The target is the HD/PDEase domain-containing protein from the Bacteroidota/Chlorobiota group.

Target sequence: MENHEEKALEQMVLAPYVQKSTALRGKYRYVGGNQFRHAFSTFAILLDYHYIDPVLLKASMIHDVFEDVACISKKEIIDLDGDGAKVYNLVMEVTRRKHESKDHYLKQILTNGSKNARILKCADRISNLTDLHMDTFEKDFVKKYIEESKKFVLPMAKEVNQDMLFELSDLIKRRESSMKFAAPFWPMQRKKQ

Starting binder, 63 residues: MSRLELILRLFPKEPDQLSPETIRDIFEAGRSGAFSSPGDEDYETVAERIFKDAPELRQYYDQ

Folding the sequences together gives this model.
Amino acid sequence: MENHEEKALEQMVLAPYVQKSTALRGKYRYVGGNQFRHAFSTFAILLDYHYIDPVLLKASMIHDVFEDVACISKKEIIDLDGDGAKVYNLVMEVTRRKHESKDHYLKQILTNGSKNARILKCADRISNLTDLHMDTFEKDFVKKYIEESKKFVLPMAKEVNQDMLFELSDLIKRRESSMKFAAPFWPMQRKKQ
Amino acid sequence: MSRLELILRLFPKEPDQLSPETIRDIFEAGRSGAFSSPGDEDYETVAERIFKDAPELRQYYDQ
């Protein structure tokens, strides 16, 4: 982290969004932990790639709230601070609608999404691919997740950040290799996305 | 500075806007590896360095 980036972060007030993201603690993840930890992982990945845009960083902390928290309102997000409306719009770009297929959702981000929406989805996917272990997930789910990442998320990364593209490609190769040689042991039901 | 150290230093400086429980949750997320990458400095080493500079933060770590 460069000195000017650290100074910019110290001048941001992220607390309203971090406090809001605690609503995600009640959402269990299949690999263990909760969606609050995932939100922080996504935020941390953005910092690794030198993203210091306040709207992007704020959105990363709450990017799952409309999918994972039953009673969250638009107003509640817009009113968090002066960036609230911009953060809300970005979060909604990366929120899958109730009746929207995953393919349509990802295609919309790739073809019509803002640059920040593509960056955020890339960071989100890096976090989830890092957690995607064959010992925990059903083989068909892993295959589909890898296929989606190749089809939609690698092209997003190619447009916005070559270093993210390299990490995503490496993670995908590692997960494909694990799938090819892993002996399946899946007594559990397939985890929903 | 690593992202782990930066996160653990950044958020506790906002104590009037974050609950003590939320600050503890941030330290627990760090302990779980949420902000860590392979080759990063050990969490305990980073935490002890932070507490040397800001001993009051230890109360959130030791829960």

Every structure and every effect on binding described here is computed by a structure prediction model; none has been measured in a laboratory.

What happens if two substitutions, F11L/D25Y, go into the binder's first and second helices? The variant is superior by the score, so it becomes the parent sequence. Binder Phe11 had touched the target's Leu14, Val18, Phe40 and Phe43, and Leu11 holds none of them steadily. Binder Asp25 had formed a salt bridge with the target's Arg25 beside Phe36; Tyr25 gives up that charge pair and lies against Thr22, Arg25 and Phe36. More contact is lost than gained, so the contacts don't explain the improvement, and the two changes can't be separated.

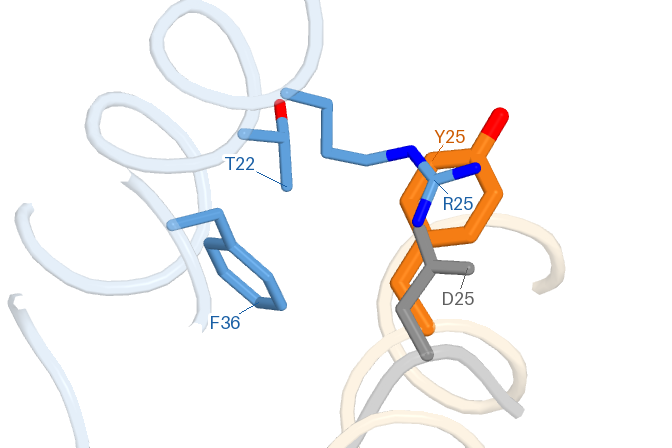
D25Y with the target's Thr22, Arg25 and Phe36; the old side chain is gray, the new one orange and the target blue. Only one of the repeated predictions is pictured each time, with dashes for its possible hydrogen bonds; the text counts only contacts that most of the models share.

Now take four positions at once, R3E/K13D/Q17S in helix 1 and E28T in helix 2. How does the interface respond? The modelled interaction gets far weaker, and the parent stays. Binder Arg3 had paired with the target's Asp48 and hydrogen-bonded to the backbone of Ala44; Lys13 had bonded to the backbone of Glu10 and Met12; Gln17 had rested on Ala15; Glu28 had bridged Arg25 and Arg37. In the new, different pose, all four replacements make only loose contacts. Glu3 carries the same negative charge as Asp48, which probably rules out the old pairing.

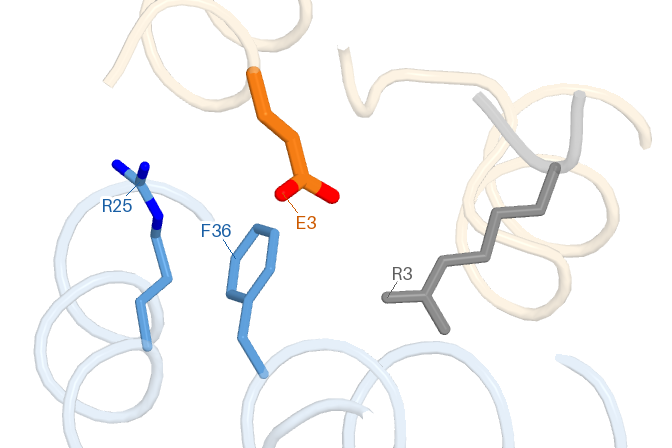
R3E, with the old binder laid onto the new pose, near the target's Arg25 and Phe36.

What do I7T/F35L do, one in helix 1 and one in the loop after helix 2? This variant is inferior by the score and is set aside. Ile7 had reached the target's Phe40, Phe43, Ala44 and Leu47; Thr7 keeps only the two phenylalanines, probably because it is smaller and less greasy. Leu35 still rests on Phe40, as Phe35 did. Elsewhere, binder Leu10 gains Leu14, while Arg3 loses its hydrogen bond to the backbone of Ala44. Which substitution costs more remains open.

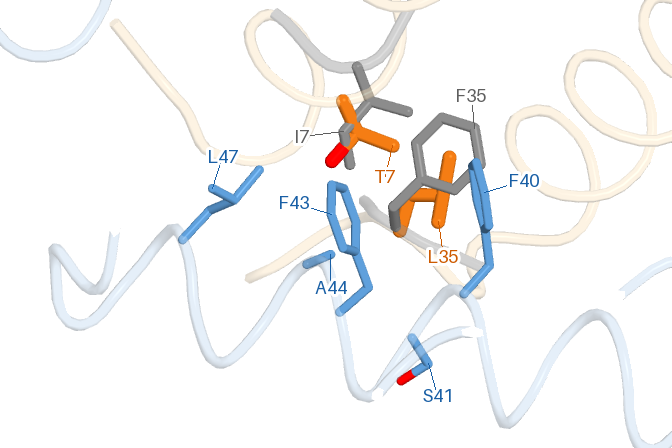
I7T and F35L beside the target's Phe40, Ser41, Phe43, Ala44 and Leu47.

Consider R3Q/L18A/S19L/A29R, which touch helix 1, the loop after it and helix 2. Does the binder still hold? It is computed to be strongly unfavorable, and the parent is kept. Before, Arg3 paired with the target's Asp48, Leu18 sat on Ala15 and Val18, the backbone of Ser19 bonded to Gln19, and Ala29 lay loosely near Phe36 and Arg37. Afterwards the model settles on no placement it trusts, so there are no new contacts to read. Glutamine has no charge to offer Asp48, a likely part of the loss.

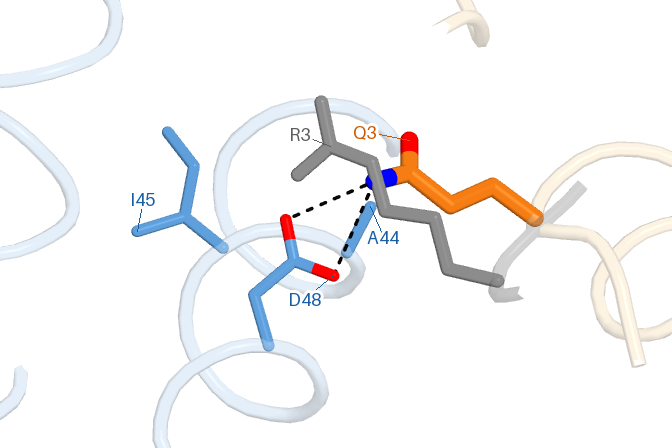
R3Q near the target's Ala44, Ile45 and Asp48.

Suppose I7T returns with a different partner, A47V in helix 3. What then? The score hardly moves, and the parent sequence stays as it was. Thr7 now touches only the target's Phe40, having lost Phe43, Ala44 and Leu47. Position 47 has no steady target contact with either side chain. Elsewhere, binder Arg3 gains Ile45, Phe35 gains Ala44, and Ser32 exchanges its packing against Arg37 for a hydrogen bond. Those small gains may offset what position 7 gives up.

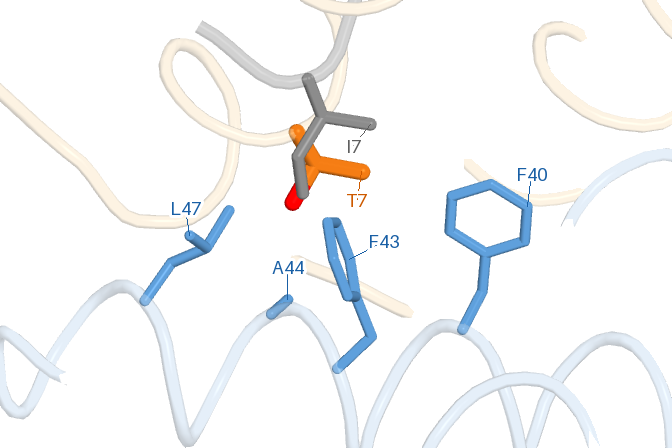
I7T with the target's Phe40, Phe43, Ala44 and Leu47.

How does the site take L10P in helix 1 together with I26E in helix 2? By the score this variant is far inferior, and it goes no further. Leu10 had been only loosely near the target's Leu9, Glu10, Leu14 and Phe43, whereas Ile26 pressed against Val18 and Phe40. No trustworthy pose replaces the old one. A charged glutamate is a poor match for greasy Val18 and Phe40, which may contribute, though the proline arrived at the same time.

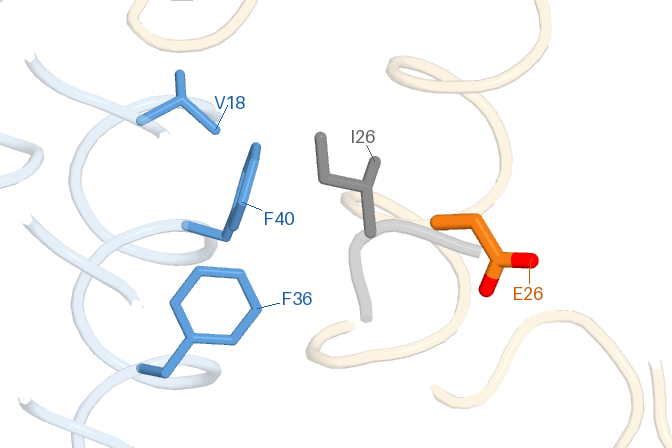
I26E, laid onto the earlier design's pose, near the target's Val18, Phe36 and Phe40.

What about I7T/P15A/Y25D/S37A, the first two in helix 1, the third in helix 2 and the last in a loop? The modelled interaction becomes far stronger, and this variant is the new parent sequence. Asp25 restores the salt bridge with the target's Arg25 and still touches Phe36, though it drops Thr22. Thr7 keeps Phe40, Phe43 and Ala44, losing Leu47, which binder Leu6 picks up as it leaves Leu9. Arg3 loses its bond to the backbone of Ala44 but gains Ile45 and a second salt bridge, to Glu167. Position 15 has no steady contact before or after, and position 37 only brushes Asp48. The added charge pairs may help, but Tyr25 also arrived in an improved variant, so no single change earns the credit.

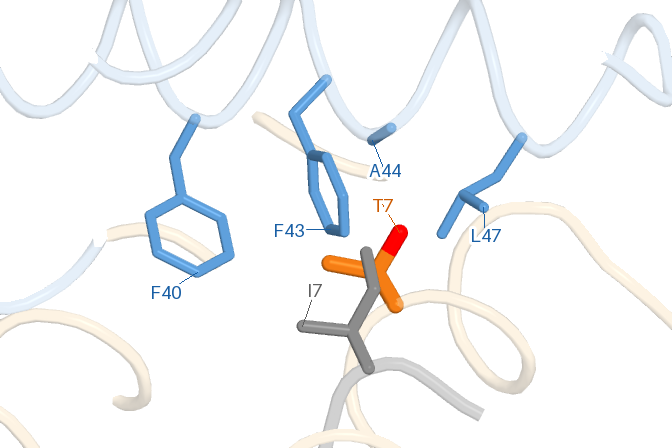
I7T with the target's Phe40, Phe43, Ala44 and Leu47.

Can helix 1 carry more greasy surface, with T7I/L11F/P12G/Q17L? This is computed to be unfavorable, and the parent remains. Yet the direct contacts grow: Ile7 regains the target's Leu47, and Phe11 touches Leu14, Val18, Phe40 and Phe43, where Leu11 had nothing steady. Gly12, like Pro12, makes no steady contact, and Leu17 rests on Ala15 just as Gln17 did. Meanwhile, binder Arg3 loses its packing on Ile45 and Asp48 and its salt bridge with Glu167. That lost charge pair may outweigh the extra greasy contact.

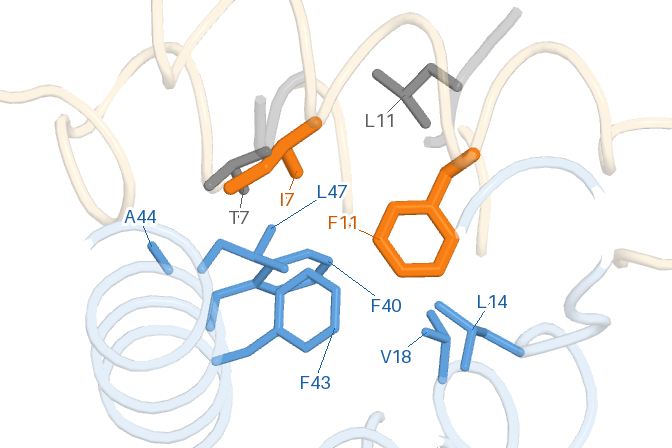
T7I and L11F with the target's Leu14, Val18, Phe40, Phe43, Ala44 and Leu47.

Next, two loop positions: what do S19D/F35L bring? The variant is superior by the score and becomes the parent sequence. Asp19 keeps both hydrogen bonds that Ser19 made to the target's Gln19, one of them from the backbone, and now also packs against that residue, perhaps because it is larger. Leu35 keeps Phe40 but gives up Ala44. Nearby, binder Ser32 trades its hydrogen bonds to Arg37 for packing. F35L also appeared in a weaker variant alongside I7T, so its own effect is unsettled.

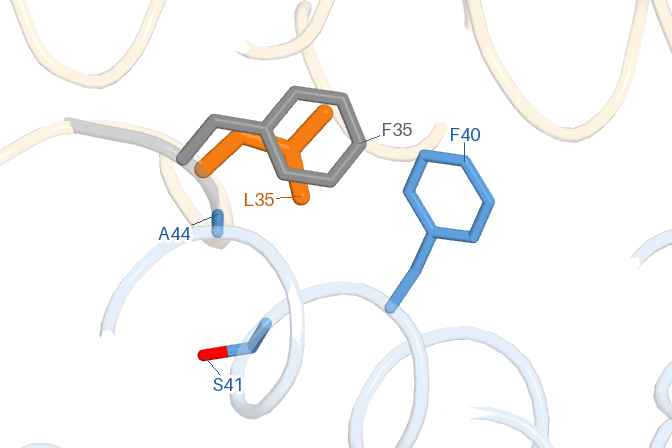
F35L with the target's Phe40, Ser41 and Ala44.

Is one positive charge as good as another? Try R3K in helix 1 with S32Q in helix 2. The modelled interaction gets far weaker, and the variant is dropped. Lys3 still touches the target's Ala44 and Asp48, but it loses Ile45 and both salt bridges, to Asp48 and Glu167. Gln32 rests on Arg37, as Ser32 did. The visible loss therefore lies at position 3, where a positive charge alone seems not to be enough.

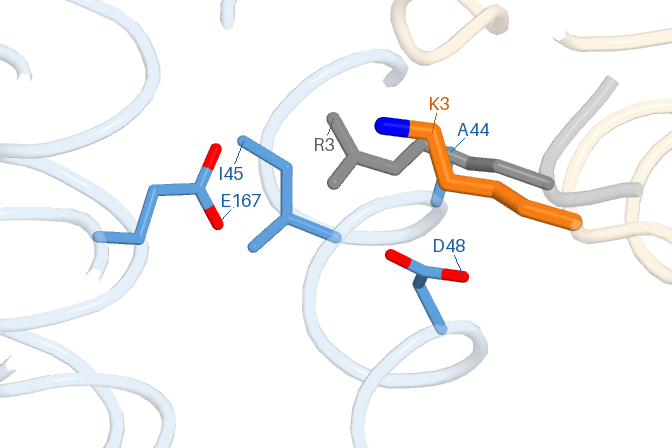
R3K with the target's Ala44, Ile45, Asp48 and Glu167.

What follows from L6W/L18I/D25Y/A34Q, spread over both helices and their neighboring loops? The result is inferior by the score, and the parent stands. Trp6 keeps the target's Leu47 and swaps Met1 for Glu5, Glu6 and Leu9. Ile18 keeps Ala15 and Val18 but loses Gln19. Gln34 retains its packing on Arg37 and its backbone hydrogen bond to Ser41, and adds a hydrogen bond to Asp131. Tyr25 gains Thr22 but, being uncharged, cannot keep the salt bridge with Arg25. Since D25Y also appeared in a better variant, that loss is only a possible reason.

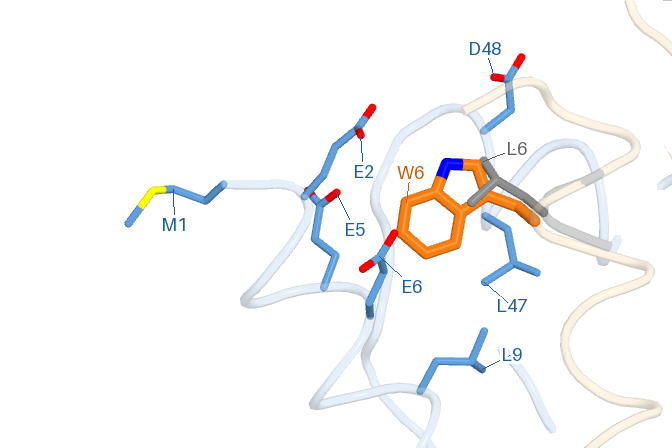
L6W with the target's Met1, Glu2, Glu5, Glu6, Leu9, Leu47 and Asp48.

How do E14V/Q17N, near the end of helix 1, change the picture? They are computed to be unfavorable together, and neither is kept. Glu14 had packed on the target's Val13, Leu14 and Ala15, with side-chain hydrogen bonds to the backbone of Leu14 and Ala15. Val14 instead meets Val18 and Phe40, and as a greasy residue it can't replace those bonds. Asn17 leaves Ala15 for Val18 and Gln19, and hydrogen-bonds to Gln19. The whole pose shifts, so new contacts come at the expense of old ones.

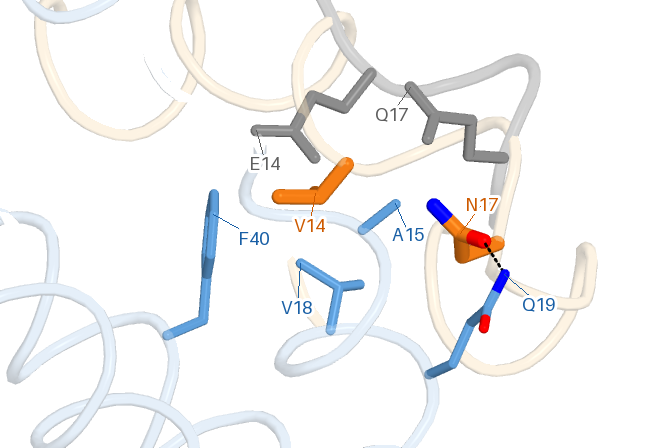
E14V and Q17N, with the old binder laid onto the new pose, near the target's Ala15, Val18, Gln19 and Phe40.

Four polar positions change next: R3H/K13H/Q17K in helix 1 and D19N in the loop. What is the effect? The variant is far inferior by the score, and the parent stays. His3 makes a hydrogen bond to the target's Asp48 but neither salt bridge. His13 still touches Glu10 but loses its bonds to the backbone of Leu9 and Met12. Lys17 keeps Ala15 and adds Val13, while Asn19 keeps its backbone bond to Gln19 and loses the other. Histidine is often uncharged, so it is probably a weaker partner than arginine for acidic residues.

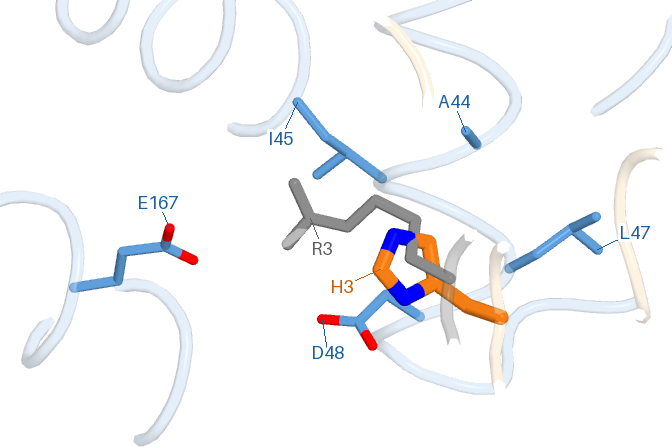
R3H with the target's Ala44, Ile45, Leu47, Asp48 and Glu167.

What if L10N puts a polar group in the middle of helix 1, while A34I enlarges a loop residue? The modelled interaction gets weaker, and neither change is carried forward. Asn10 hydrogen-bonds to the backbone of the target's Leu9 and Met12, but Leu10's contacts with Leu14 and Phe40 disappear; a polar side chain suits those two less well. Ile34 keeps Ala34's contacts and adds packing on Ser41. Elsewhere, binder Arg9 gains a salt bridge with Glu6, while Arg3 loses the one with Glu167.

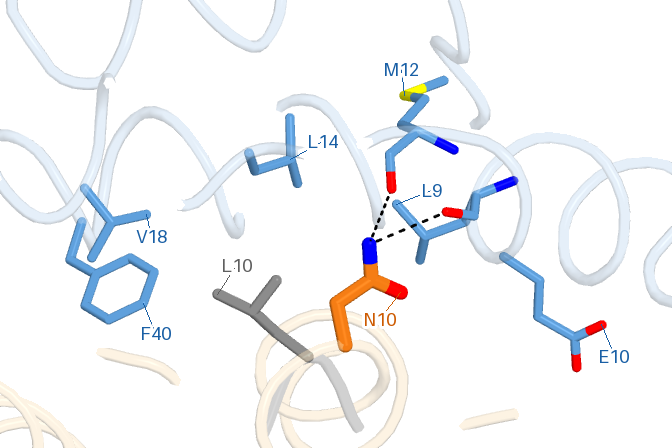
L10N with the target's Leu9, Glu10, Met12, Leu14, Val18 and Phe40.

Does E14R in helix 1, with A29F in helix 2, find new footing? The pair is computed to be strongly unfavorable, and the parent sequence is unchanged. Arg14 touches only the target's Val13, without Glu14's hydrogen bonds to the backbone of Leu14 and Ala15. Phe29 does gain contact, with Phe36, Arg37 and Phe40, where Ala29 had only brushed Arg37. Arg3, though, loses its salt bridge with Glu167. Reversing the charge at position 14 probably removes the partner that stretch of backbone had.

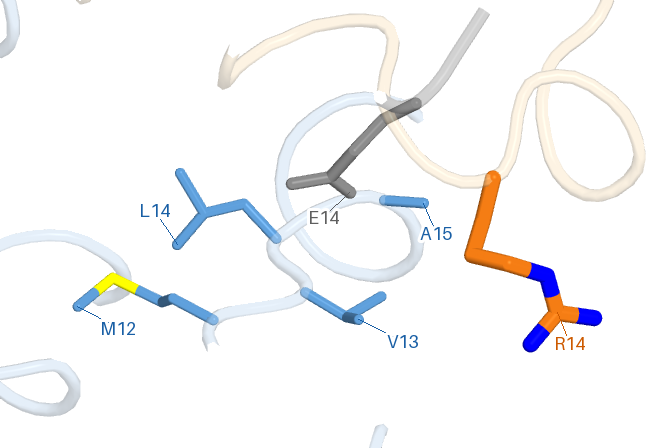
E14R with the target's Met12, Val13, Leu14 and Ala15.

And K13A/T22D, one in each helix? By the score the variant is far inferior, so it is left behind. Lys13 had touched the target's Glu10 and bonded to the backbone of Leu9 and Met12; Ala13, with no polar group on its side chain, makes no steady contact. Asp22 gains a salt bridge with Arg25 but gives up Thr22's hydrogen bond to Gln19 and its packing on Gln19 and Thr22. Binder Asp19 also loses its backbone bond to Gln19.

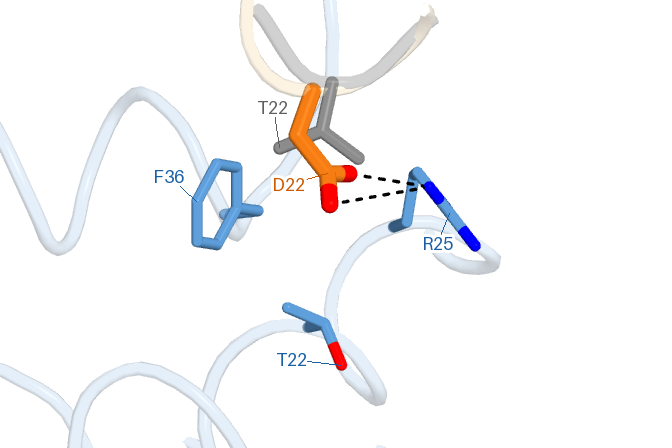
T22D, with the old binder laid onto the new pose, near the target's Thr22, Arg25 and Phe36.

What becomes of two neighbors in helix 1 under K13L/E14D? The modelled interaction gets weaker, and the parent is retained. Neither new side chain has a steady target contact, so the hydrogen bonds from Lys13 and Glu14 to the target's backbone all vanish. Leu10 shifts from Phe40 to Leu9 and Leu47. Aspartate has glutamate's charge but is shorter, which may be why it fails to reach.

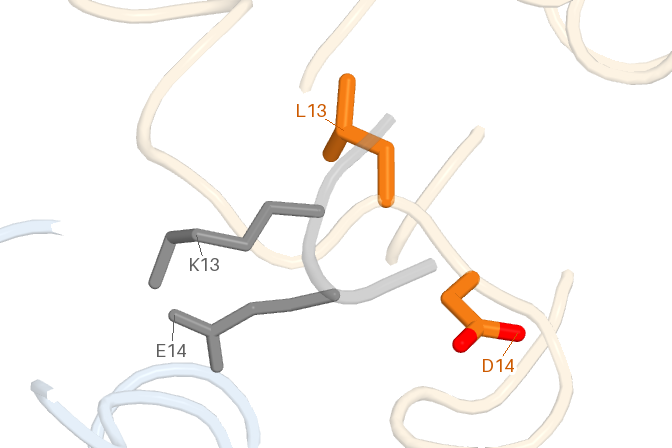
E14D and K13L, with the old binder laid onto the new pose; no target residue is close enough to be drawn.

Finally, can like-charged replacements stand in at both salt-bridge positions, with R3K/D25E? The variant is inferior by the score and is not adopted. Lys3 again keeps the target's Ala44 and Asp48 while losing Ile45 and both salt bridges. Glu25 still packs on Arg25 and Phe36, but its salt bridge is gone too. Keeping the charge does not keep the pairing here, so side-chain size and shape probably matter as well.

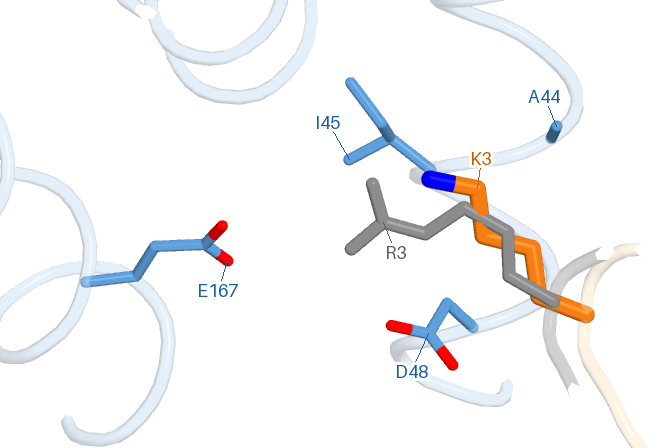
R3K with the target's Ala44, Ile45, Asp48 and Glu167.

The best design is therefore the parent sequence set by S19D/F35L. It is predicted to be far better than the starting binder, from which it differs by I7T, F11L, P15A, S19D, F35L and S37A.

Final design: MSRLELTLRLLPKEADQLDPETIRDIFEAGRSGALSAPGDEDYETVAERIFKDAPELRQYYDQ

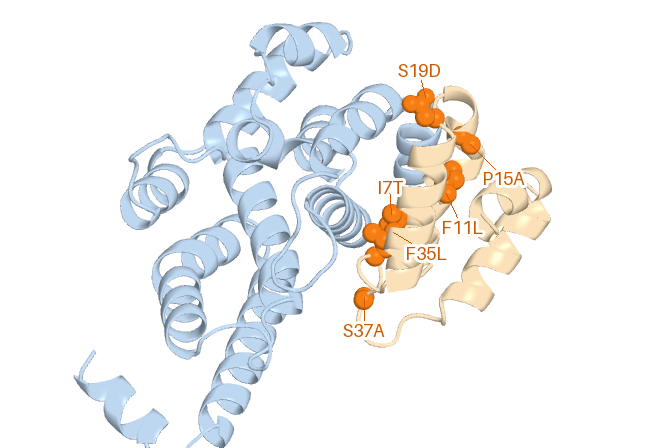
The whole final complex, target pale blue and binder pale orange, with the side chains that differ from the start as orange spheres.

So what does this target want from a binder? The predictions favor arginine at binder position 3, facing Asp48 and Glu167: glutamate, glutamine, lysine and histidine all appear only in weaker variants. They also favor Lys13 and Glu14, whose side chains hold the target's backbone around Leu9 to Ala15; every replacement tried at either comes with a loss. Near Leu14, Val18 and Phe40, greasy Leu10 and Ile26 look suitable, while proline or asparagine at 10 and glutamate at 26 are best avoided. Around Gln19, Leu18, Asp19 and Thr22 form a consistent set. Aspartate at 25 pairs with the target's Arg25, but tyrosine there has appeared in both better and worse variants, so that preference is softer. Threonine at 7 and leucine at 35 are also uncertain, since their results change with their partners. Above all, extra greasy contact does not reliably improve the prediction when the charge pairs or backbone hydrogen bonds are lost. Nearly every substitution was tested in company, so these are leanings drawn from combinations, not verdicts on single residues.